# Side-chain swaps in an antibody Fv against a DUF1844 protein

An aspartate surrounded by leucines was the most distinctive residue of this mostly helical site. The target was a DUF1844 domain-containing protein from unclassified Planctomycetota.

Target sequence: MPQANFALFLSGLATEALIYLGEVENPLTKKKEKNLQRAKYSIDLLNIIEEKTKGNLSDQEKALLEQLLYDLRMRFVKASEK

Starting Fv: VH: QVQLVQSGAEVKKPGSSVKVSCKASGGSFSDSTFSWVRQAPGQGLEWMGWILVKIGFTNYAQKFQGRVIITADESSNTAYMELNSLKSEDTAVYYCAKVDESVLLAFVGYGDEDNEIWGQGTMVTVSS VL: DIVLTQTPLSLPVSLGDQASISCRSSQSLVDGYGISNLHWYLQKPGQSPKLLIYKISNRASGVPDRFSGSGSGTDFTLKISRVEAEDLGVYFCSQKLGFAGVTFGAGTKLELK

Computed backbone of the complex, before any changes:
């Protein structure tokens, strides 16, 4: 296991969101399945982290978190379309 | 159709610096990652670090922390690796490798490695 | 810090032989979500490395089906069912853990007896 750090923490939440968006296989079922309720929850957790860390991130950490949220929001919208 | 062309061979003295360029043609430059890998003569591959081009996010191998700087210039579609305080053991071929991928997928490690391409390598010789 | 140990370091073969190369990691390569980034590269003499197998068992584009990758946890294997002259060179296993870093094994030289 690599040493725990903020970027690795973010990657876990981002991965969870991708799984529930149906973009990454669920490790338990080995299938790509959507669960938009859970995807939204993971994205909402990242939104909370952005707010709670305001003013306390390096420039690289801030840019990373902003880009992750942007990409996930766009994918959430796409996954929500009929 | 995507190609990576690296700058030419260099001979350097100990204590100096080198900056190797890696110019990409084709593909998306901003939606890509660049890695730098070196290979000492007769030896294996050693990863130095990489960059998420769109946001300039870098991560370096611990061995090179403080000596390596990886950058990207979107206006020229060129990635750079600068290695400072050169020693004779830094003599190696330096490779760049590029993957076209989004920041999100690259960061979580679910990117599309099948489109990975490598530059031709740049020999850097460090001798007195 | 992950160490990848390849065996053997040198593998002399005759054309047409089966070949098997092992890569052992010092830690499990599967993350908490089941994503594994164990890759295999071939470097032919005088050339840059080229991706051969990605994510344990997926052949890169243009790689013949005589190449197969397998494994889980800490133990991974590359197999070549019938070695051809174009397969000669040095094989590297590699592990990428998201953006955290990349590690290479020491390499296995596949060469004619």
């Amino acid at each position: 296991m690599p040493q725990a750090n903020f970027a690795l923490f973010l990657s876990g939440l981002a991965t969870e969101a991708l799984i529930y968006l149906g973009e990454v296989e669920n490790p338990l079922t080995k299938k790509k399945e959507k669960n938009l309720q859970r995807a939204k929850y993971s994205i909402d957790l990242l939104n909370i982290i952005e707010e709670k860390t305001k003013g306390n991130l390096s420039d690289q950490e801030k840019a990373l978190l902003e880009q992750l949220l942007y990409d996930l929001r766009m994918r959430f919208v796409k996954a929500s379309e009929k | 159709q995507v190609q990576l062309v690296q700058s030419g061979a260099e001979v350097k003295k100990p204590g100096s610096s080198v900056k190797v360029s890696c110019k990409a043609s084709g593909g998306s430059f901003s939606d890509s990652t660049f890695s730098w890998v070196r290979q000492a003569p007769g030896q294996g591959l050693e990863w130095m670090g990489w960059i998420l081009v769109k946001i300039g996010f870098t991560n370096y191998a611990q061995k090179f922390q403080g000596r390596v700087i990886i950058t990207a210039d979107e206006s020229s579609n060129t990635a750079y690796m600068e290695l400072n305080s050169l020693k004779s053991e830094d003599t190696a071929v330096y490779y760049c490798a590029k993957v076209d991928e989004s920041v999100l997928l690259a960061f979580v490690g679910y990117g599309d490695e099948d489109n990975e391409i490598w530059g031709q390598g740049t020999m850097v010789t460090v001798s007195s | 810090d992950i160490v990848l140990t390849q065996t053997p370091l040198s593998l002399p073969v005759s054309l047409g032989d089966q070949a098997s190369i092992s890569c052992r990691s010092s830690q499990s390569l599967v993350d908490g979500y089941g994503i594994s980034n164990l890759h295999w590269y071939l470097q032919k003499p005088g050339q840059s490395p080229k991706l051969l197998i990605y994510k344990i068992s997926n052949r890169a584009s243009g790689v013949p089906d005589r190449f197969s990758g397998s494994g889980s946890g800490t133990d991974f294997t590359l197999k070549i069912s019938r070695v051809e002259a174009e397969d000669l060179g040095v094989y590297f296993c590699s592990q990428k853990l998201g953006f955290a870093g990349v590690t290479f094994g020491a390499g296995t030289k596949l060469e004619l007896k």

All structures and binding effects here were computational predictions, with nothing measured. Numbering runs sequentially along each chain. Antibody residues are marked heavy or light, and unmarked residues belong to the target. Each mutant was built on and compared with the baseline, the best design up to that point.

## Heavy I55->Y and L105->I

Heavy I55->Y with heavy L105->I left predicted affinity about level. In CDR-H2, the tyrosine gave up A63, reached L68 and hydrogen-bonded to D71. In CDR-H3, the isoleucine kept L18 but lost R75. Heavy K54 gained a salt bridge to D71 while heavy L104 lost its backbone bond there, so gains and losses may have cancelled. Neither swap was kept.

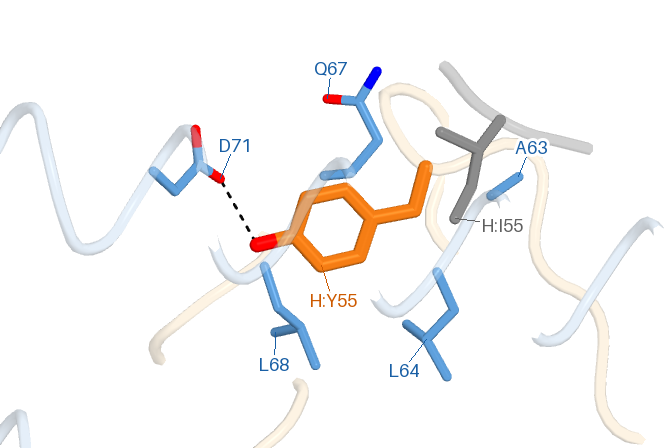
Heavy I55->Y beside A63, L64, Q67, L68 and D71, with the old side chain gray, the new one orange and target residues blue. In every panel, a dashed line is a polar contact in that particular model; only those that persist from model to model count as bonds in the text.

## Heavy V103->P and N115->S

The predicted effect of heavy V103->P plus heavy N115->S was negative. Proline lay against Q67 as valine had, and heavy position 115 made no lasting contact either way. The contacts did not explain the drop, although proline could have constrained CDR-H3.

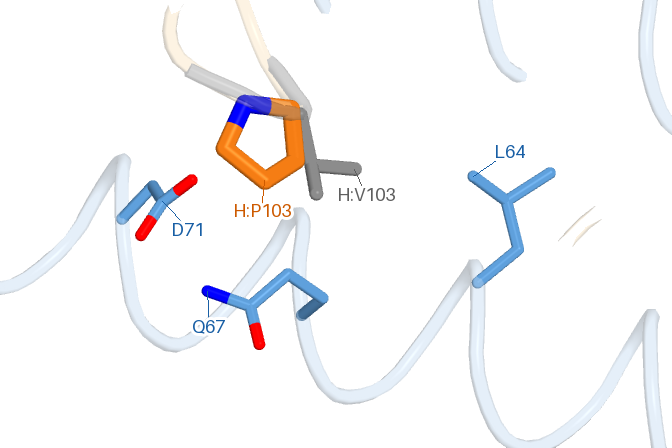
Heavy V103->P near L64, Q67 and D71.

## Light L97->M

Light L97->M was neutral by the score and was not adopted. The CDR-L3 leucine had touched P2, whereas methionine found no stable partner, and light Q27 lost its hydrogen bond to the M1 backbone. Those particular contacts apparently mattered little.

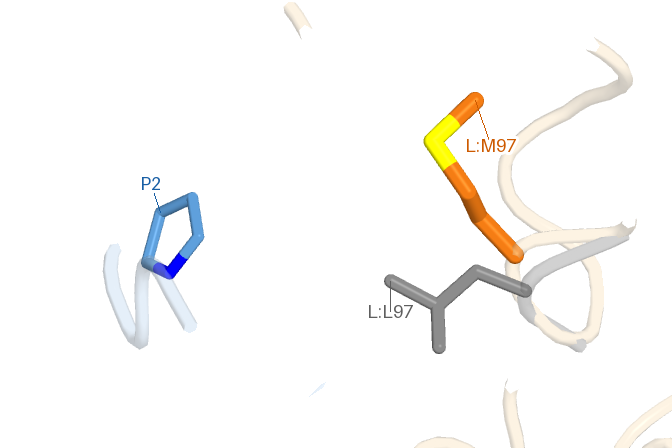
Light L97->M beside P2.

## Heavy F107->W and light A100->S

Pairing heavy F107->W with light A100->S lowered predicted affinity. The CDR-H3 phenylalanine had nestled among A7, L10, S11, L64 and L68. Tryptophan hydrogen-bonded to S11 but lost L10, and the bond from heavy T58 to Q60 disappeared. The larger ring may have fitted poorly, though the light swap, despite making no lasting contact, could have contributed.

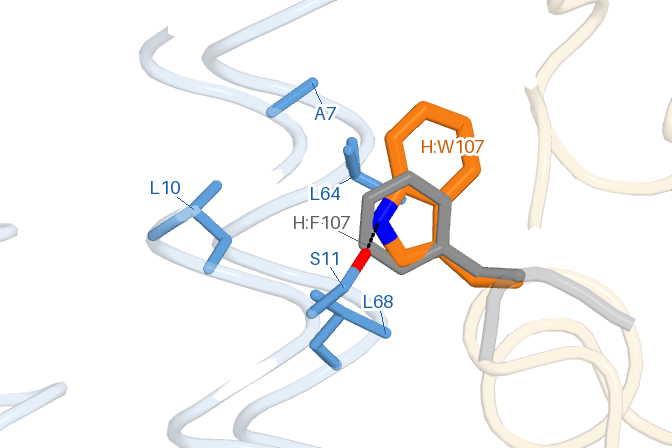
Heavy F107->W among A7, L10, S11, L64 and L68.

## Heavy K54->G and Y110->F

The mutant carrying heavy K54->G and heavy Y110->F was far inferior by the score. Lysine had only grazed Q67, and glycine lost even that. Phenylalanine kept the tyrosine's V24 contact and added T15 and L18, while heavy L104 lost its backbone bond to D71. A looser CDR-H2 or the missing hydroxyl might have outweighed the added packing.

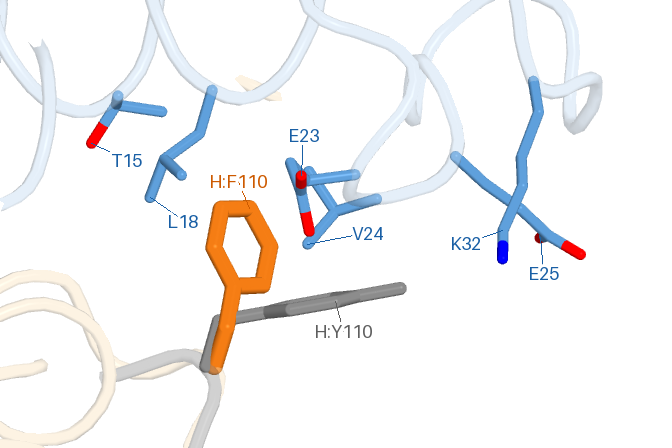
Heavy Y110->F with T15, L18, E23, V24 and K32.

## Heavy F107->L

Heavy F107->L raised predicted affinity and became the baseline. Leucine retained A7, L10, S11 and L68 but released L64. Heavy F57 now reached A7, heavy V108 reached T15 and light A100 reached P2. The smaller hydrophobic side chain perhaps let the surrounding loops settle better. The gain came despite heavy L105 leaving L18, and despite lost hydrogen bonds from heavy T58 to Q60 and heavy L104 to D71.

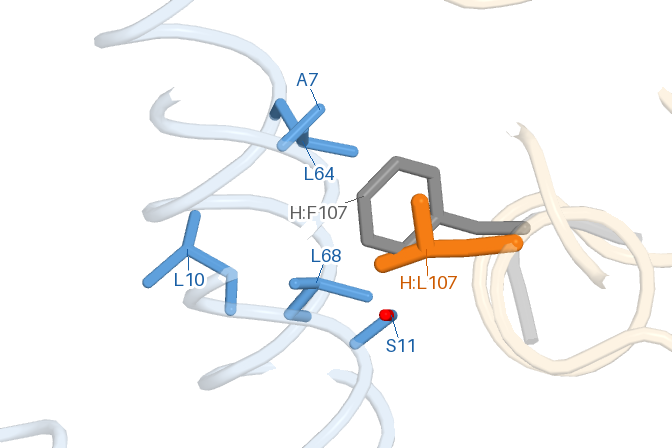
Heavy F107->L among A7, L10, S11, L64 and L68.

## Heavy L104->R

Heavy L104->R was expected to hurt badly. This CDR-H3 leucine had sat among L18, L68, D71, L72 and R75, and with arginine the complex could not be modelled reliably. D71 might look like a salt-bridge partner, but a long cation probably suited neither the leucines nor R75.

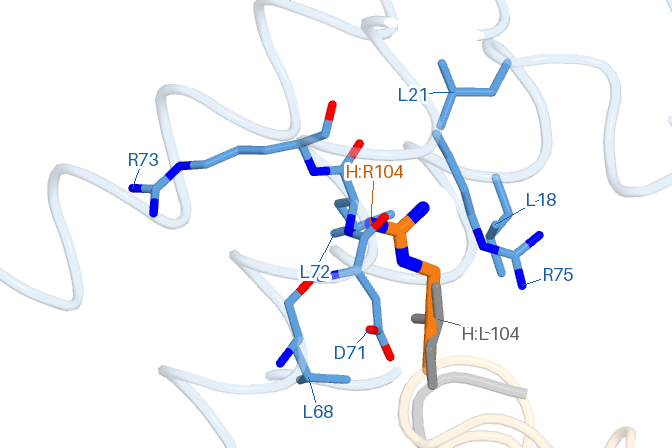
Heavy L104->R, laid onto the earlier pose, near L18, L68, D71, L72 and R75.

## Heavy F57->L and L107->E

Predicted affinity was much lower with heavy F57->L and heavy L107->E. The phenylalanine had covered A7, Q60 and L64, and the leucine A7, L10, S11 and L68. No dependable binding geometry emerged for the mutant. Burying a carboxylate in that largely nonpolar patch was a plausible cause, but the swaps were not separated.

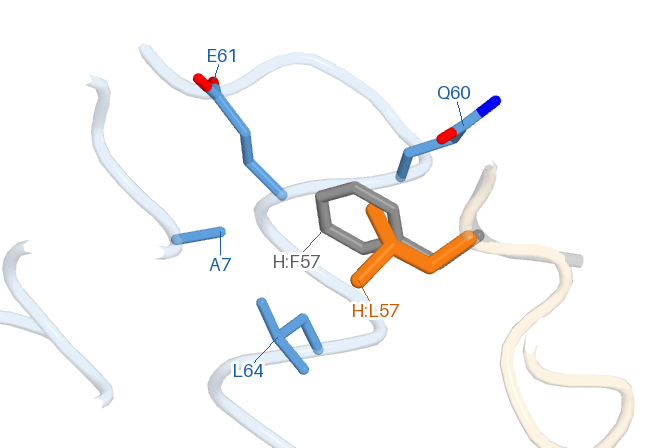
Heavy F57->L, laid onto the earlier pose, beside A7, Q60, E61 and L64.

## Heavy T58->N and Y110->W

Together, heavy T58->N and heavy Y110->W had a negative predicted effect. Asparagine hydrogen-bonded to Q60, where threonine had made a backbone bond, and tryptophan spread from V24 onto T15 and L18. As with phenylalanine at heavy 110, broader contact accompanied a poorer result, though again a second swap clouded the cause.

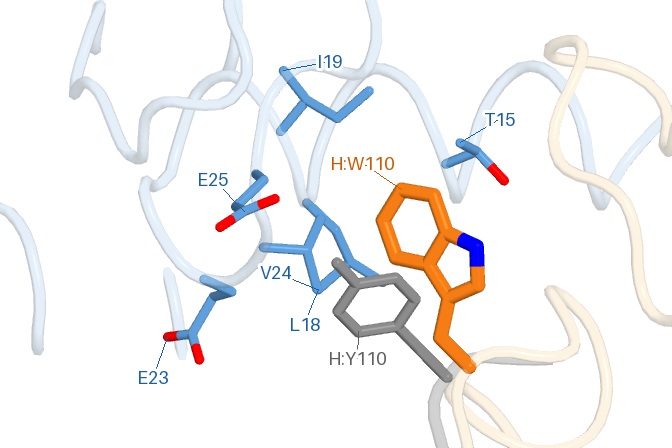
Heavy Y110->W near T15, L18, E23 and V24.

## Light D31->Y

Light D31->Y made no clear difference to predicted affinity, so the baseline stayed. The CDR-L1 aspartate had lacked a regular partner. Tyrosine touched P2, and heavy T58 regained a hydrogen bond to Q60, but these additions seemed to be worth little.

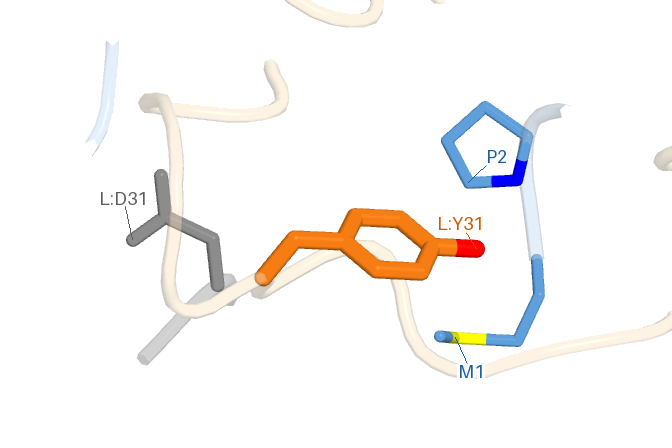
Light D31->Y beside M1 and P2.

## Heavy L104->H and light I35->H

Heavy L104->H combined with light I35->H had a strongly negative predicted effect. The leucine had occupied the patch around L18, L68 and L72, and the CDR-L1 isoleucine had rested on V24. The mutant's placement was too uncertain to read contacts from. Polar rings probably made poor substitutes at one or both hydrophobic spots.

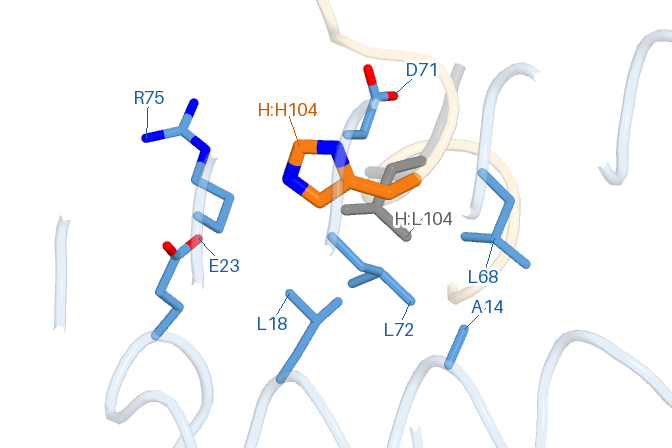
Heavy L104->H with L18, L68, D71, L72 and R75.

## Light Y33->T and G34->W

By the score, light Y33->T plus light G34->W roughly tied the baseline, and the pair was dropped. Threonine lost the tyrosine's faint contact with G12, while tryptophan reached L8 from a previously unengaged position. CDR-L1 seemed to tolerate moving its aromatic bulk along by a residue.

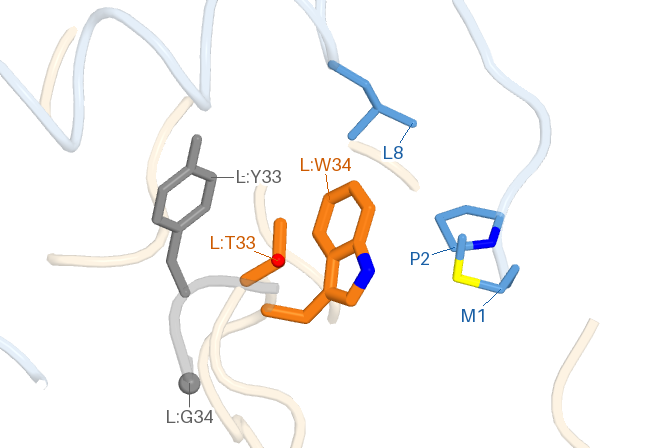
Light Y33->T and G34->W near M1, P2 and L8, with the old binder laid onto the new pose.

## Heavy I55->V and light D31->Y

The combination of heavy I55->V and light D31->Y was expected to help, and both entered the baseline. Valine kept the isoleucine's contacts with A63, L64 and Q67, while tyrosine merely brushed P27. Heavy F57 gained E61, and heavy T58 lost its backbone bond to Q60. Since the light swap alone had been neutral, the valine probably mattered, by itself or through the pairing.

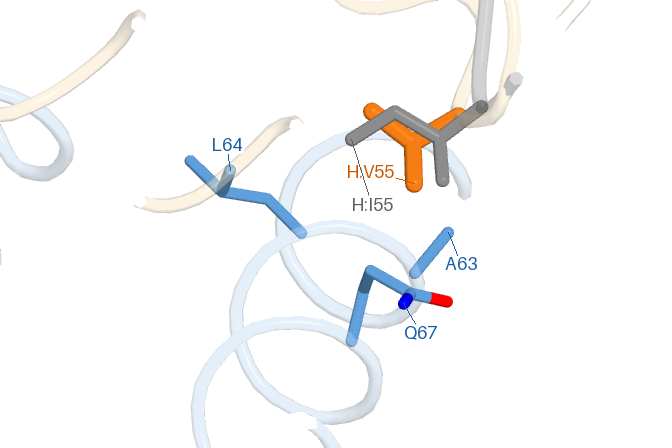
Heavy I55->V against A63, L64 and Q67.

## Light I56->V

Predicted affinity was essentially unchanged by light I56->V. Neither side chain engaged the target from this CDR-L2 position, which fitted the flat result. Isoleucine was retained.

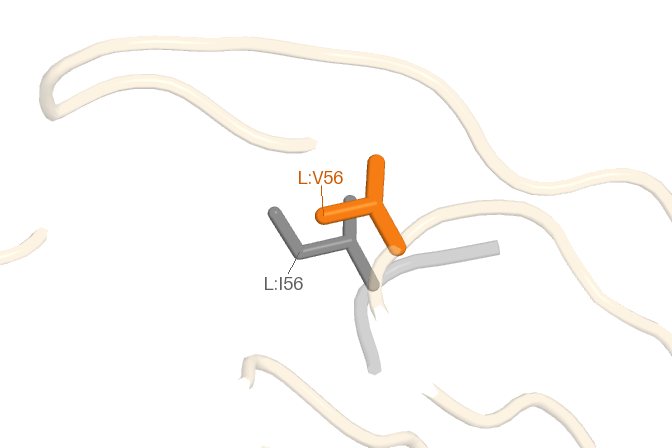
Light I56->V, with no target residue close enough to draw.

## Heavy F57->V and light Y33->F

With heavy F57->V and light Y33->F, the mutant was superior by the score and became the baseline. Valine held Q60 and L64 but released E61 and A7, and light F99 picked up A7. Where the tyrosine had touched L8, the new phenylalanine lay against M1 and P2 and made a backbone hydrogen bond to S11. Either the trimmed CDR-H2 or the rearranged light-chain contacts could have supplied the gain.

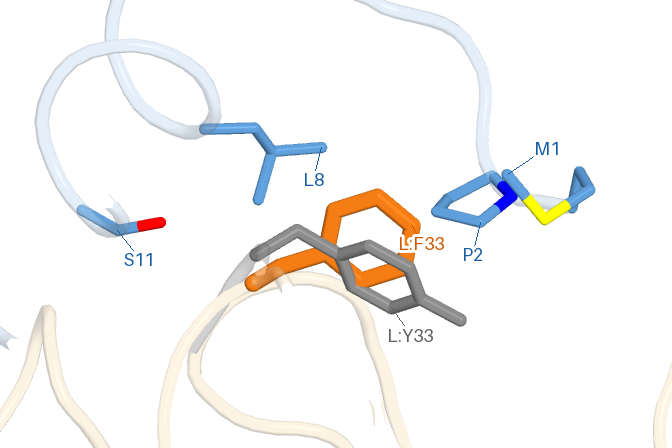
Light Y33->F with M1, P2, L8 and S11.

## Heavy L104->S

Heavy L104->S gave lower predicted affinity. Serine made a backbone hydrogen bond to D71 and also bonded to R75, but abandoned L18, L68 and L72. Heavy S102 bonded to R75 and heavy L105 met L18 and R75, while heavy Y110 lost its bonds to the E23 backbone and K32. The new polar contacts apparently could not replace the leucine's hydrophobic packing.

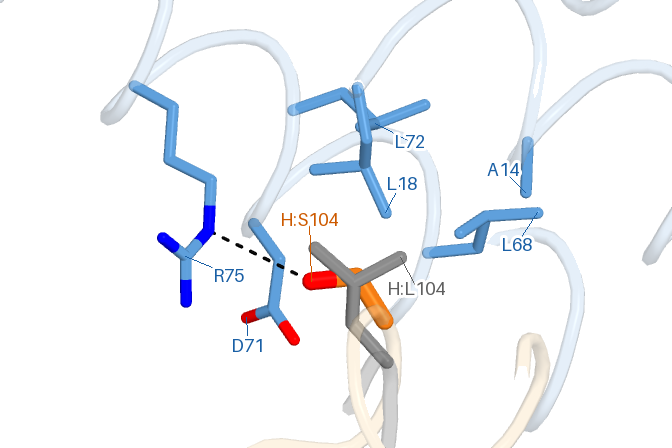
Heavy L104->S among L18, L68, D71, L72 and R75.

## Heavy V55->W and V108->F

Heavy V55->W alongside heavy V108->F cut predicted affinity sharply. The CDR-H2 valine had fitted against A63 and L64, and the CDR-H3 valine against A14, T15 and L18. The mutant yielded no trustworthy arrangement, possibly because one or both rings were too bulky for these close approaches to the helices.

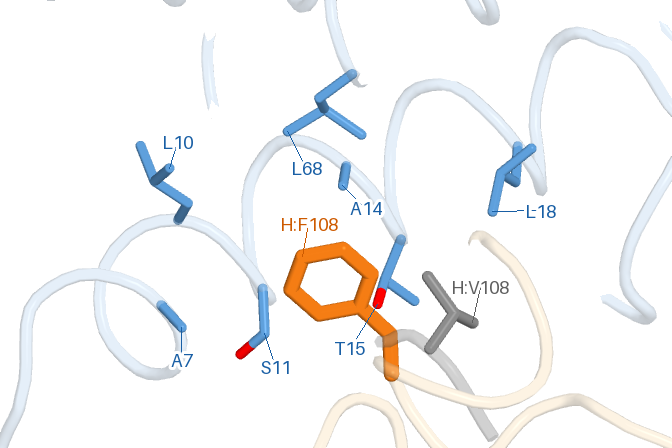
Heavy V108->F near S11, A14, T15, L18 and L68.

## What this target wants from a binder

The best design carried heavy I55->V, F57->V and F107->L with light D31->Y and Y33->F. It was far superior to the start by the score, and its interface was confidently predicted.

Final Fv: VH: QVQLVQSGAEVKKPGSSVKVSCKASGGSFSDSTFSWVRQAPGQGLEWMGWILVKVGVTNYAQKFQGRVIITADESSNTAYMELNSLKSEDTAVYYCAKVDESVLLALVGYGDEDNEIWGQGTMVTVSS VL: DIVLTQTPLSLPVSLGDQASISCRSSQSLVYGFGISNLHWYLQKPGQSPKLLIYKISNRASGVPDRFSGSGSGTDFTLKISRVEAEDLGVYFCSQKLGFAGVTFGAGTKLELK

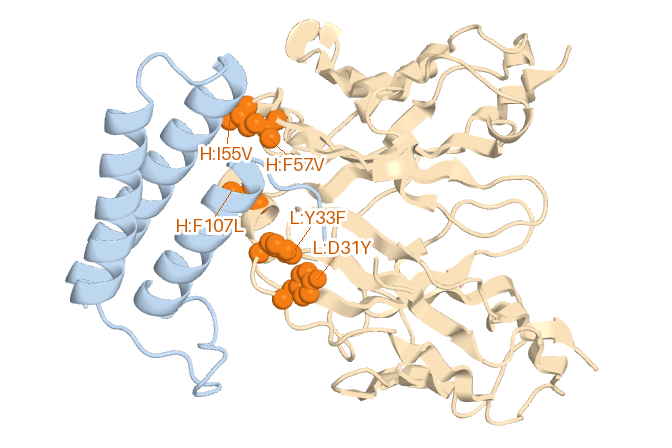
The final complex, with the target pale blue, the binder pale orange and side chains that differ from the start as orange spheres.

The predictions favored an aliphatic core in CDR-H3: heavy L104 against L18, L68 and L72, heavy L107 against A7, L10, S11 and L68, and heavy V108 against A14, T15 and L18. Single swaps supported both leucines, making them the firmest lessons.

Around that core, paired swaps pointed to compact valines at heavy 55 and 57, beside L64. Heavy Y110 was best left as tyrosine, which in the final model touched V24 and hydrogen-bonded to K32 and the E23 backbone. Aromatics at light 31 and 33 covered the target's N-terminus, a region that appeared more forgiving.

The predictions argued against charged or polar residues at heavy 104 and, less directly, against charge at heavy 107 or extra bulk at heavy 107 and 108. Tyrosine was tolerated at heavy 55, but tryptophan was suspect. Overall, they favored well-sized hydrophobic side chains over additional hydrogen bonds.